The starting design is a 63-residue helical minibinder that lays its first two helices against its target, an AsnC family transcriptional regulator from Pseudomonadota. All structures and outcomes described here come from computation, and none has been measured in a lab.

Target sequence: MSDEIDQLLISALMQDSRSSLKTLASLSGLSSPSVAERIRKLEEREVIKGYTVEVDPKAFGYQLQAIIRIRPLPGQLQEVERQIQNIPQFTECDKVTGDDCFIARLHVRSIEQLDSLLDGLNAYAETNTSIIKKSPVKRRLPPMA

Starting design: QRRHRNLIYLYLFVEAILMRLVRIPDEAKAERMWEAALEFLRKFYTEEQIEAAVRRAEERLRQ

Predicted starting complex, target first:
Amino acid sequence: MSDEIDQLLISALMQDSRSSLKTLASLSGLSSPSVAERIRKLEEREVIKGYTVEVDPKAFGYQLQAIIRIRPLPGQLQEVERQIQNIPQFTECDKVTGDDCFIARLHVRSIEQLDSLLDGLNAYAETNTSIIKKSPVKRRLPPMA
Amino acid sequence: QRRHRNLIYLYLFVEAILMRLVRIPDEAKAERMWEAALEFLRKFYTEEQIEAAVRRAEERLRQ
Repeated sequence: MSDEIDQLLISALMQDSRSSLKTLASLSGLSSPSVAERIRKLEEREVIKGYTVEVDPKAFGYQLQAIIRIRPLPGQLQEVERQIQNIPQFTECDKVTGDDCFIARLHVRSIEQLDSLLDGLNAYAETNTSIIKKSPVKRRLPPMA
Repeated sequence: QRRHRNLIYLYLFVEAILMRLVRIPDEAKAERMWEAALEFLRKFYTEEQIEAAVRRAEERLRQ
């Protein structure tokens, strides 16, 4: 059924999201209009959430990455969340269970920039910062099956 | 690093294409689809990598 065809189409797009409808049709054995319709439905259902490019932040001077645990001070949870959302150097942030902690990923151009950002947050939160030495696994999709 | 990440996607793709091919009753069409899959993969992977992925996928599908 369509589930295996959709998985094939998604896997091809994960390999090269610029694949033409002609290429996807050749891979799947469907017509180009049929492939287009399946992709449209995957997008409508938000199985495919969007298309983007992967860019190396080091190309723009971001030589340092950090993982930051952020524990808001009493009464400051929403203010801390608002601040994190408004600091573009935070590229990811999850609120995790337990002690109302945020765990975030931060990209900075220098140690001085990191210190400046932490100083701003320390008015509202306790922070614990770890500099990233290596990222052995880049962000990727878990297995579809 | 890049090759390692791409190898996981290679394995997923090869399994998907082989699962799809099993359901194509027209053998000539299945052969054209497989040839298209190989042409697609050669843009990104060596022949050795593709062969290893095919062997891996065939072993998994025999279950």

On the binder's first helix, F13 sits among target L8, S11, A12 and L27, A16 and I17 also touch target L8, and Y9 rests on target M14. Binder R20 and R23 form salt bridges with target E4. From the second helix, binder F40 covers target A12, Q15, D16, T23 and L27, and in the following loop, binder Y45 hydrogen bonds to target Q15. Each mutant is made from the running best and compared with it, and mutations always refer to the binder.

Does R20->M undermine what the starting design already does well against the target? Yes, it is predicted to. The first-helix arginine pairs with target E4, lies against target I5 and L8, and hydrogen bonds to the backbone of target S28. Methionine offers neither the charge nor the hydrogen bond donors, and the binder adopts a different pose, with M20 against target Q63, L64 and S110. The arginine probably helps fix where the binder docks.

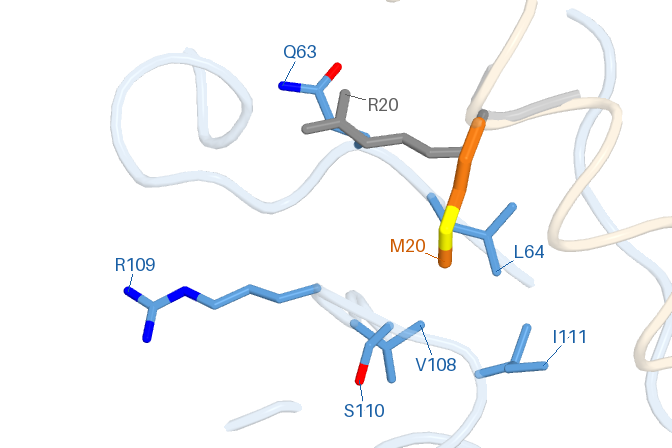
R20->M near target Q63, L64 and S110, with the old binder laid onto the new pose, the old side chain gray, the new one orange and target residues blue. Dashes in these pictures mark polar contacts in a single prediction; a bond that most other predictions lack is treated as absent in the text.

Would you expect R20->E/Y45->N to destabilise the binder–target complex? Yes, it is likely destabilised, and severely. The prediction finds no reliable way to dock this mutant. Glutamate would put a negative charge beside target E4, and asparagine may be too short to reach target Q15 as the tyrosine does. Either could be responsible.

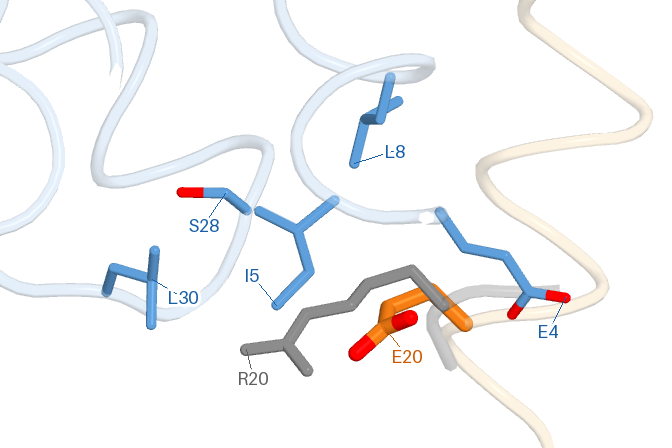
R20->E with target E4, I5, L8 and S28.

For binding to the target, is the I8->Q/F40->R mutant an upgrade or a downgrade? A large predicted downgrade, again without a trustworthy pose. Binder I8, on the first helix, only grazes target R140, whereas F40 covers a broad patch that includes the nonpolar target A12 and L27. Putting a charge there is the likelier problem, though the mutations are not separated.

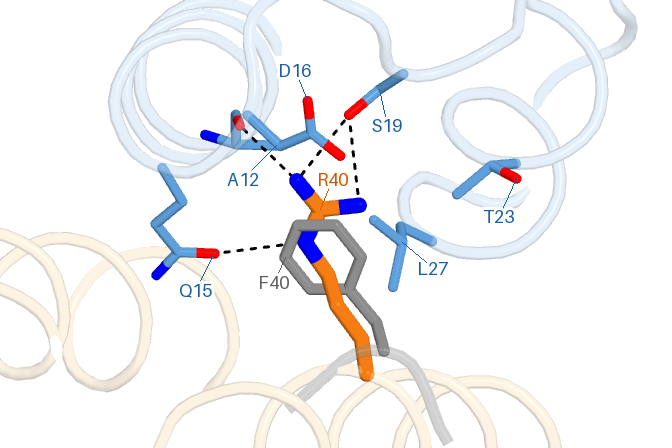
F40->R with target A12, Q15, D16, T23 and L27.

Does I17->F/M19->R undermine what the running best already does well? No, it is predicted to build on it. Both positions are on the first helix. Binder F17 meets target L8 just as the isoleucine did, perhaps covering it better with its broad ring. Binder M19 had no lasting contact, and R19 brushes target E4, where a positive charge is plausibly welcome. The credit cannot be divided, and both mutations enter the running best.

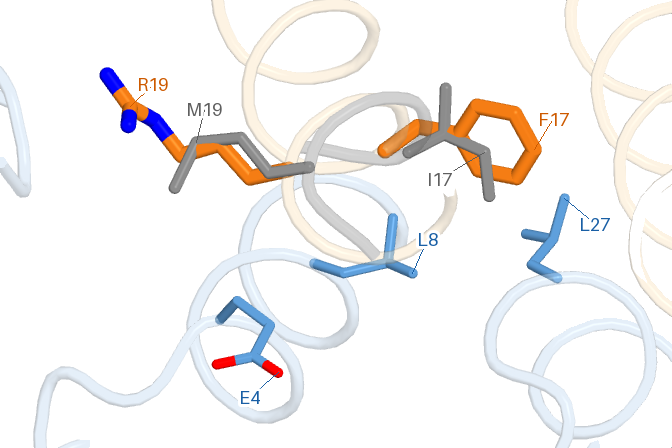
I17->F/M19->R with target E4, L8 and L27.

Would you expect N6->R to destabilise the complex? No, the complex is likely stabilised. Neither side chain at this first-helix position keeps in touch with the target, so direct contacts don't explain the gain. Elsewhere, binder L12 settles against target S11, M14 and M144, while binder F40 lets go of target T23. Arginine favors helices more than asparagine does, which might help seat this one. N6->R is carried forward.

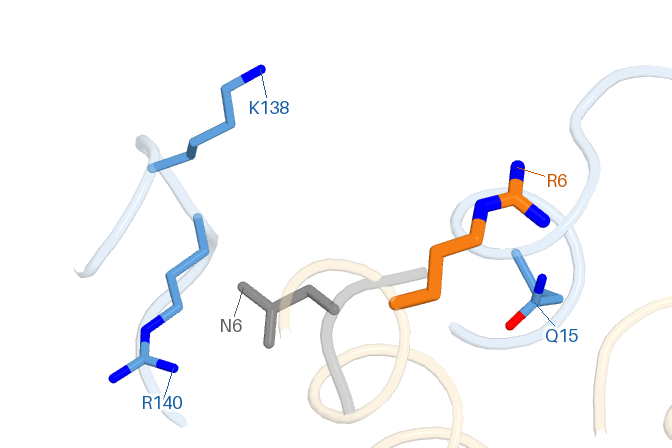
N6->R with target Q15, K138 and R140.

For binding, is Y9->F/F40->M an upgrade or a downgrade? A steep downgrade in the prediction, which cannot place the binder with confidence. Binder Y9, which rested on target M14, loses its hydroxyl, and F40 trades a flat ring for a flexible chain. Both replacements are hydrophobic, so greasiness alone does not seem enough to hold this interface together.

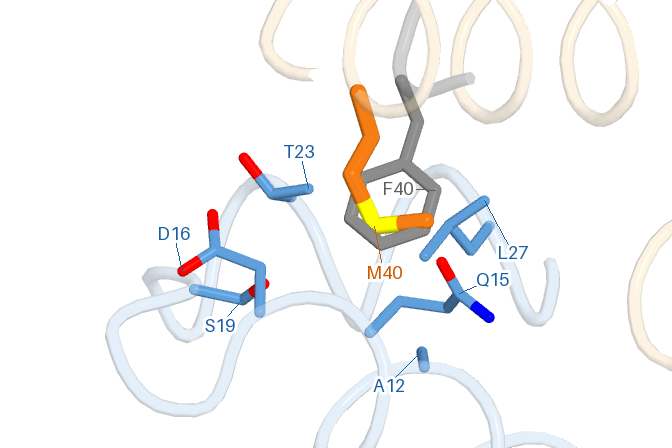
F40->M with target A12, Q15, D16 and L27.

Does A16->R/A37->L undermine what the running best does well? Yes, the modelled binding suffers. On the first helix, binder A16 touched target L8; arginine keeps that contact and adds hydrogen bonds to target Q7 and S11. On the second, L37 presses on target L27, which alanine only skimmed. However, binder L12 comes away from target S11, M14 and M144, and binder Y9 picks up target R140 and L141. The added bulk may shift the helix at a cost the new contacts cannot repay.

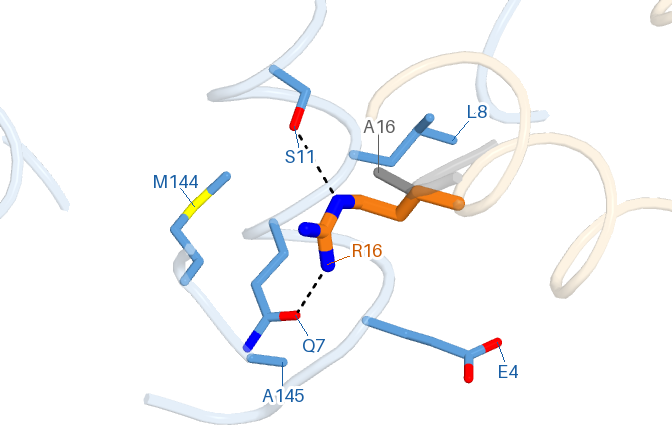
A16->R with target Q7, L8 and S11.

Would you expect Y9->F alone to destabilise the complex? Yes, it is likely destabilised. Where the tyrosine lay on target M14, phenylalanine meets target S11 and Q15, and binder L12 again loses its hold. The hydroxyl may help position the ring, although it had no evident hydrogen bond to the target. The drop is smaller than with Y9->F/F40->M, which suggests F40->M added damage of its own.

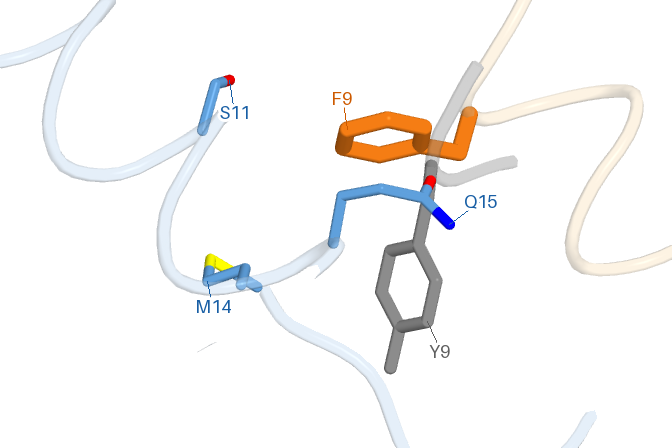
Y9->F with target S11, M14 and Q15.

Is L12->F/R20->L an upgrade or a downgrade for binding? A predicted downgrade. Binder F12 keeps target M14 but swaps target S11 and M144 for L141 and P143. Binder L20 still lies against target E4 and I5, but cannot form the salt bridge or the hydrogen bond to the target S28 backbone. That loss fits the earlier results at position 20, though the larger ring at 12 may share the blame.

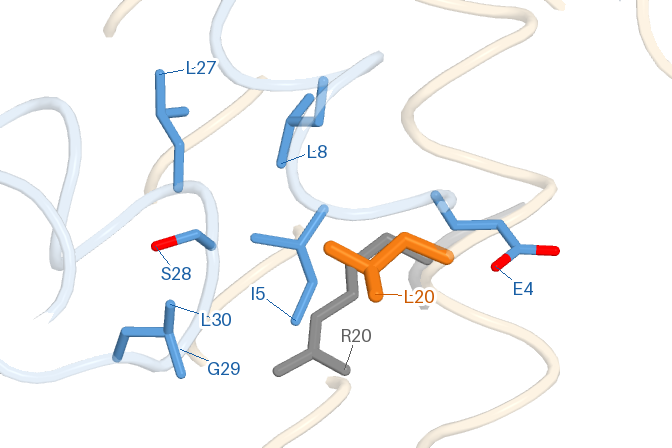
R20->L with target E4, I5, L8 and S28.

Does I8->Y/R56->A undermine the running best's grip on the target? No, it is expected to build on it. By now binder I8 rests against target R140. Tyrosine keeps that contact and adds a hydrogen bond to the backbone of target L141, while binder F40 regains target T23. Position 56, on the third helix, has no stable target contact either way. The tyrosine, long and polar at its tip, is the more plausible cause, but it is not tested alone. Both mutations join the running best.

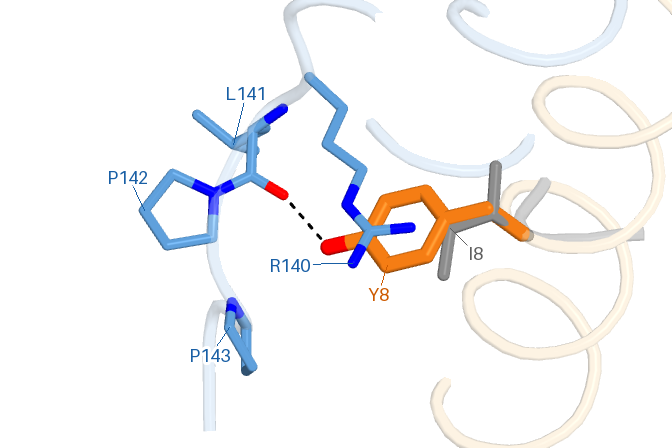
I8->Y with target R140, L141, P142 and P143.

Would you expect L41->S to destabilise the complex? No, stability likely stays about the same. This second-helix leucine sat clear of the target, and serine only just reaches target Q15. Binder K43 gains a salt bridge with target D16, while binder F44 loses its contact with target Q15 and Y45 its hydrogen bond. These changes may cancel, and the running best keeps its leucine.

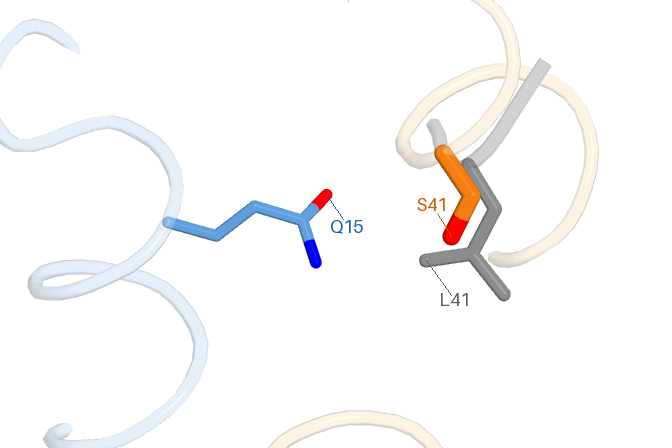
L41->S with target Q15.

For binding, is A28->G/Y45->H an upgrade or a downgrade? A downgrade, by prediction. Binder position 28 stays off the target, though glycine could loosen the second helix. Histidine at 45 preserves the hydrogen bond to target Q15 but lacks the tyrosine's packing against it. On the first helix, binder L12 loses its contacts while binder Y8 and Y9 gain new ones.

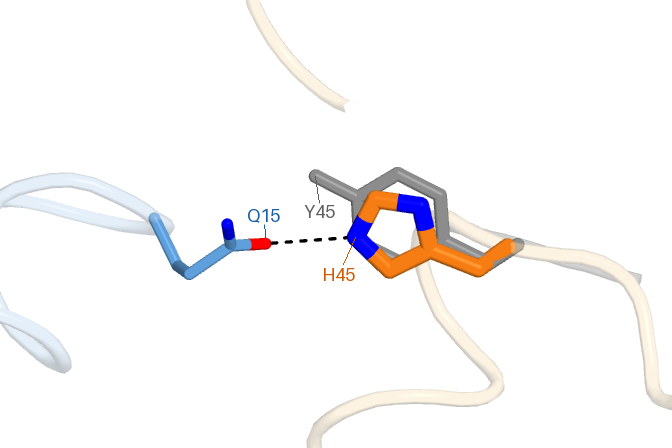
Y45->H with target Q15.

Does L10->N/Y45->H undermine what the running best does well? Yes, predicted binding is weaker. Binder position 10, on the first helix, is at the fringe of target Q15 with either side chain. H45 again hydrogen bonds to that glutamine without lying against it, and binder L12 again disengages. Suspicion falls on the shared histidine.

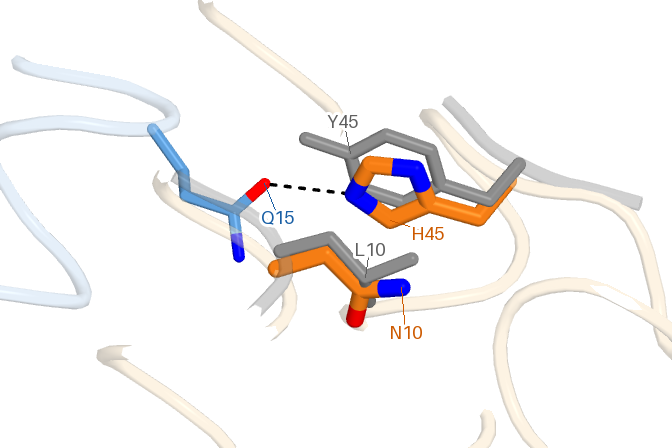
L10->N/Y45->H with target Q15.

Would you expect R2->F/Y45->H to destabilise the complex? Yes, the complex is likely less stable. Near the binder's N terminus, neither arginine nor phenylalanine finds a regular partner on the target, so the new ring has nothing obvious to offer. Binder H45 keeps only its hydrogen bond to target Q15, and binder L12 once more leaves target S11, M14 and M144.

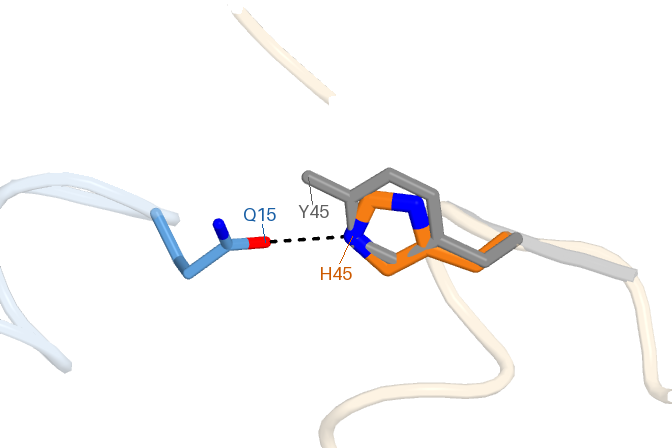
Y45->H with target Q15.

Is F13->Q an upgrade or a downgrade for binding? A computed downgrade. The phenylalanine sits in the middle of the interface, against target L8, S11, A12 and L27. Glutamine keeps target S11 and hydrogen bonds to target Q15, but gives up the nonpolar partners. Binder F17 picks up target L27, apparently without making up the difference. A new hydrogen bond seems a poor trade for covering this hydrophobic patch.

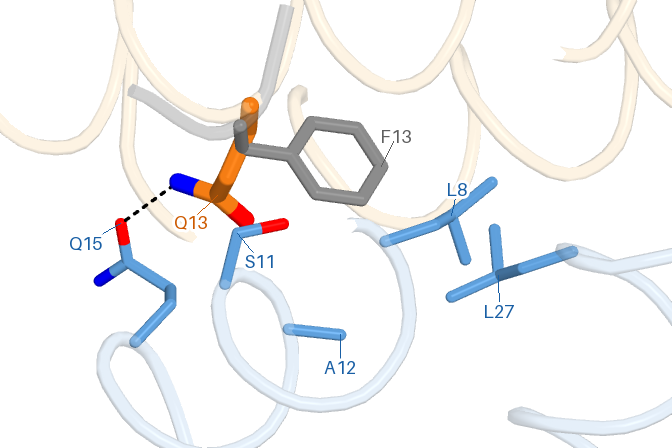
F13->Q with target L8, S11, A12, Q15 and L27.

Does Y45->H by itself undermine the running best? Yes, it is predicted to. The hydrogen bond to target Q15 survives, but the packing against it goes, as do the contacts of binder L12. New contacts from binder Y8 and Y9 to target L141 do not rescue it. This mutation could therefore account for the losses in the histidine double mutants, and it suggests that the larger tyrosine ring helps seat the binder.

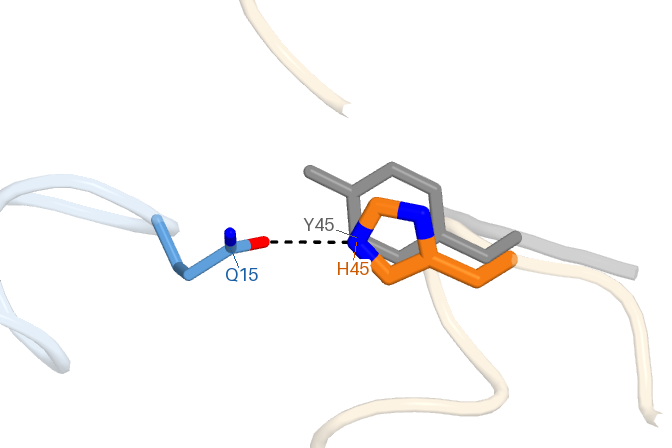
Y45->H with target Q15.

Would you expect K29->F/F44->I to destabilise the complex? Yes, it is likely destabilised by a wide margin. Binder K29, on the second helix, hydrogen bonds to the backbone of target G29; phenylalanine stays in contact but has no donor on its side chain. In the loop, binder F44 lay across target Q15 and D16, and the shorter isoleucine scarcely reaches Q15. Binder L12 also detaches. Weakening both ends of the second helix may explain the size of the drop.

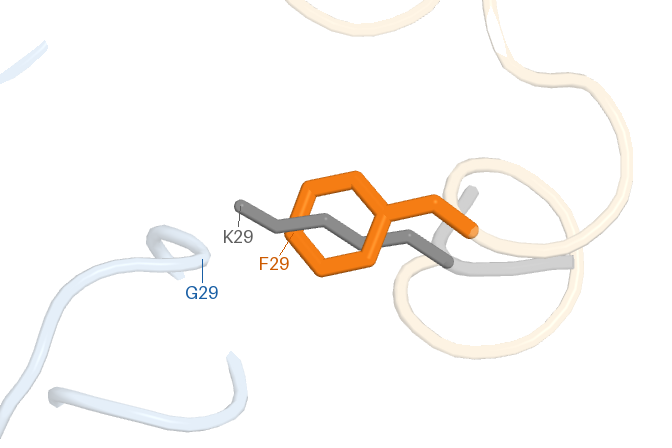
K29->F with target G29.

For binding, is F40->L/Y45->F an upgrade or a downgrade? A major predicted downgrade. Leucine at 40 keeps only target D16, leaving target A12, Q15, T23 and L27 behind. Binder F45 still lies on target Q15 but cannot hydrogen bond to it, and binder L12 loses target S11 and M14. Since L41->S shed that same hydrogen bond with little net effect, the missing ring at 40 is the stronger suspect.

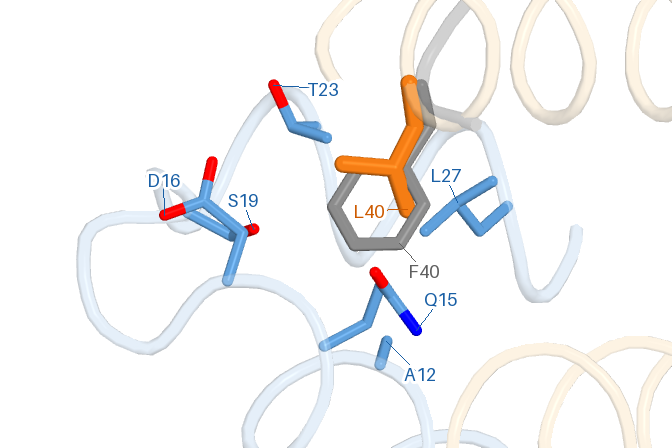
F40->L with target A12, Q15, D16, T23 and L27.

Does L10->N alone undermine what the running best does well? No, it keeps pace in the prediction. Asparagine, like leucine, makes only glancing contact with target Q15, and binder F40 slips off target T23 at no evident cost. This supports blaming the histidine in L10->N/Y45->H. The running best is unchanged.

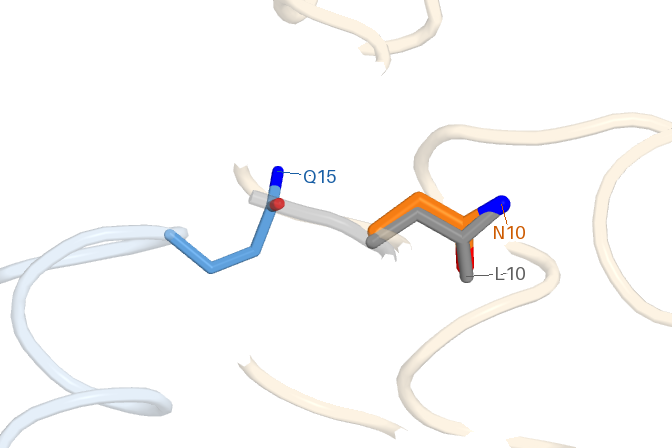
L10->N with target Q15.

The best design overall carries N6->R/I8->Y/I17->F/M19->R/R56->A. It is predicted to bind far better than the start, with a confidently modelled interface in which binder R5 also forms a salt bridge with target E54 and a hydrogen bond to the backbone of target R139.

Final design: QRRHRRLYYLYLFVEAFLRRLVRIPDEAKAERMWEAALEFLRKFYTEEQIEAAVRAAEERLRQ

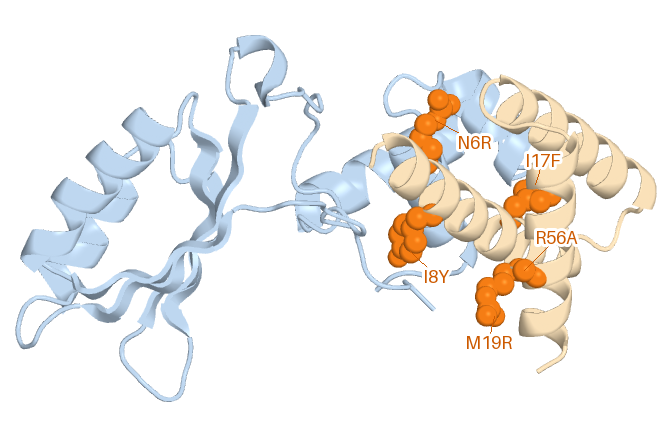
The whole final complex, with the target pale blue, the binder pale orange and side chains that differ from the start as orange spheres.

For this target, the predictions favor aromatic rings over the patch formed by target L8, A12 and L27. Binder F13 has direct support, every mutant that replaces F40 fares far worse, though always alongside another mutation, and F17 arrives in an improved pair. Next to this core, they favor arginine at binder 20, which can reach both target E4 and the S28 backbone. They also favor tyrosine at binder 9, on target M14, and at 45, against target Q15, and probably at 8, beside target R140 and L141. Arginine at binder 6 helps without a steady contact, while K29 and F44 look worth keeping on the evidence of their joint replacement.

The predictions argue against polar or smaller replacements for the core rings, neutral or acidic residues at binder 20, and enlarging binder 16 and 37 together. Many weaker mutants gain contacts while pulling binder L12 off target S11, M14 and M144, so a new contact has to be weighed against what it displaces. Peripheral binder positions 10 and 41 accept the small polar residues tried, with no predicted gain.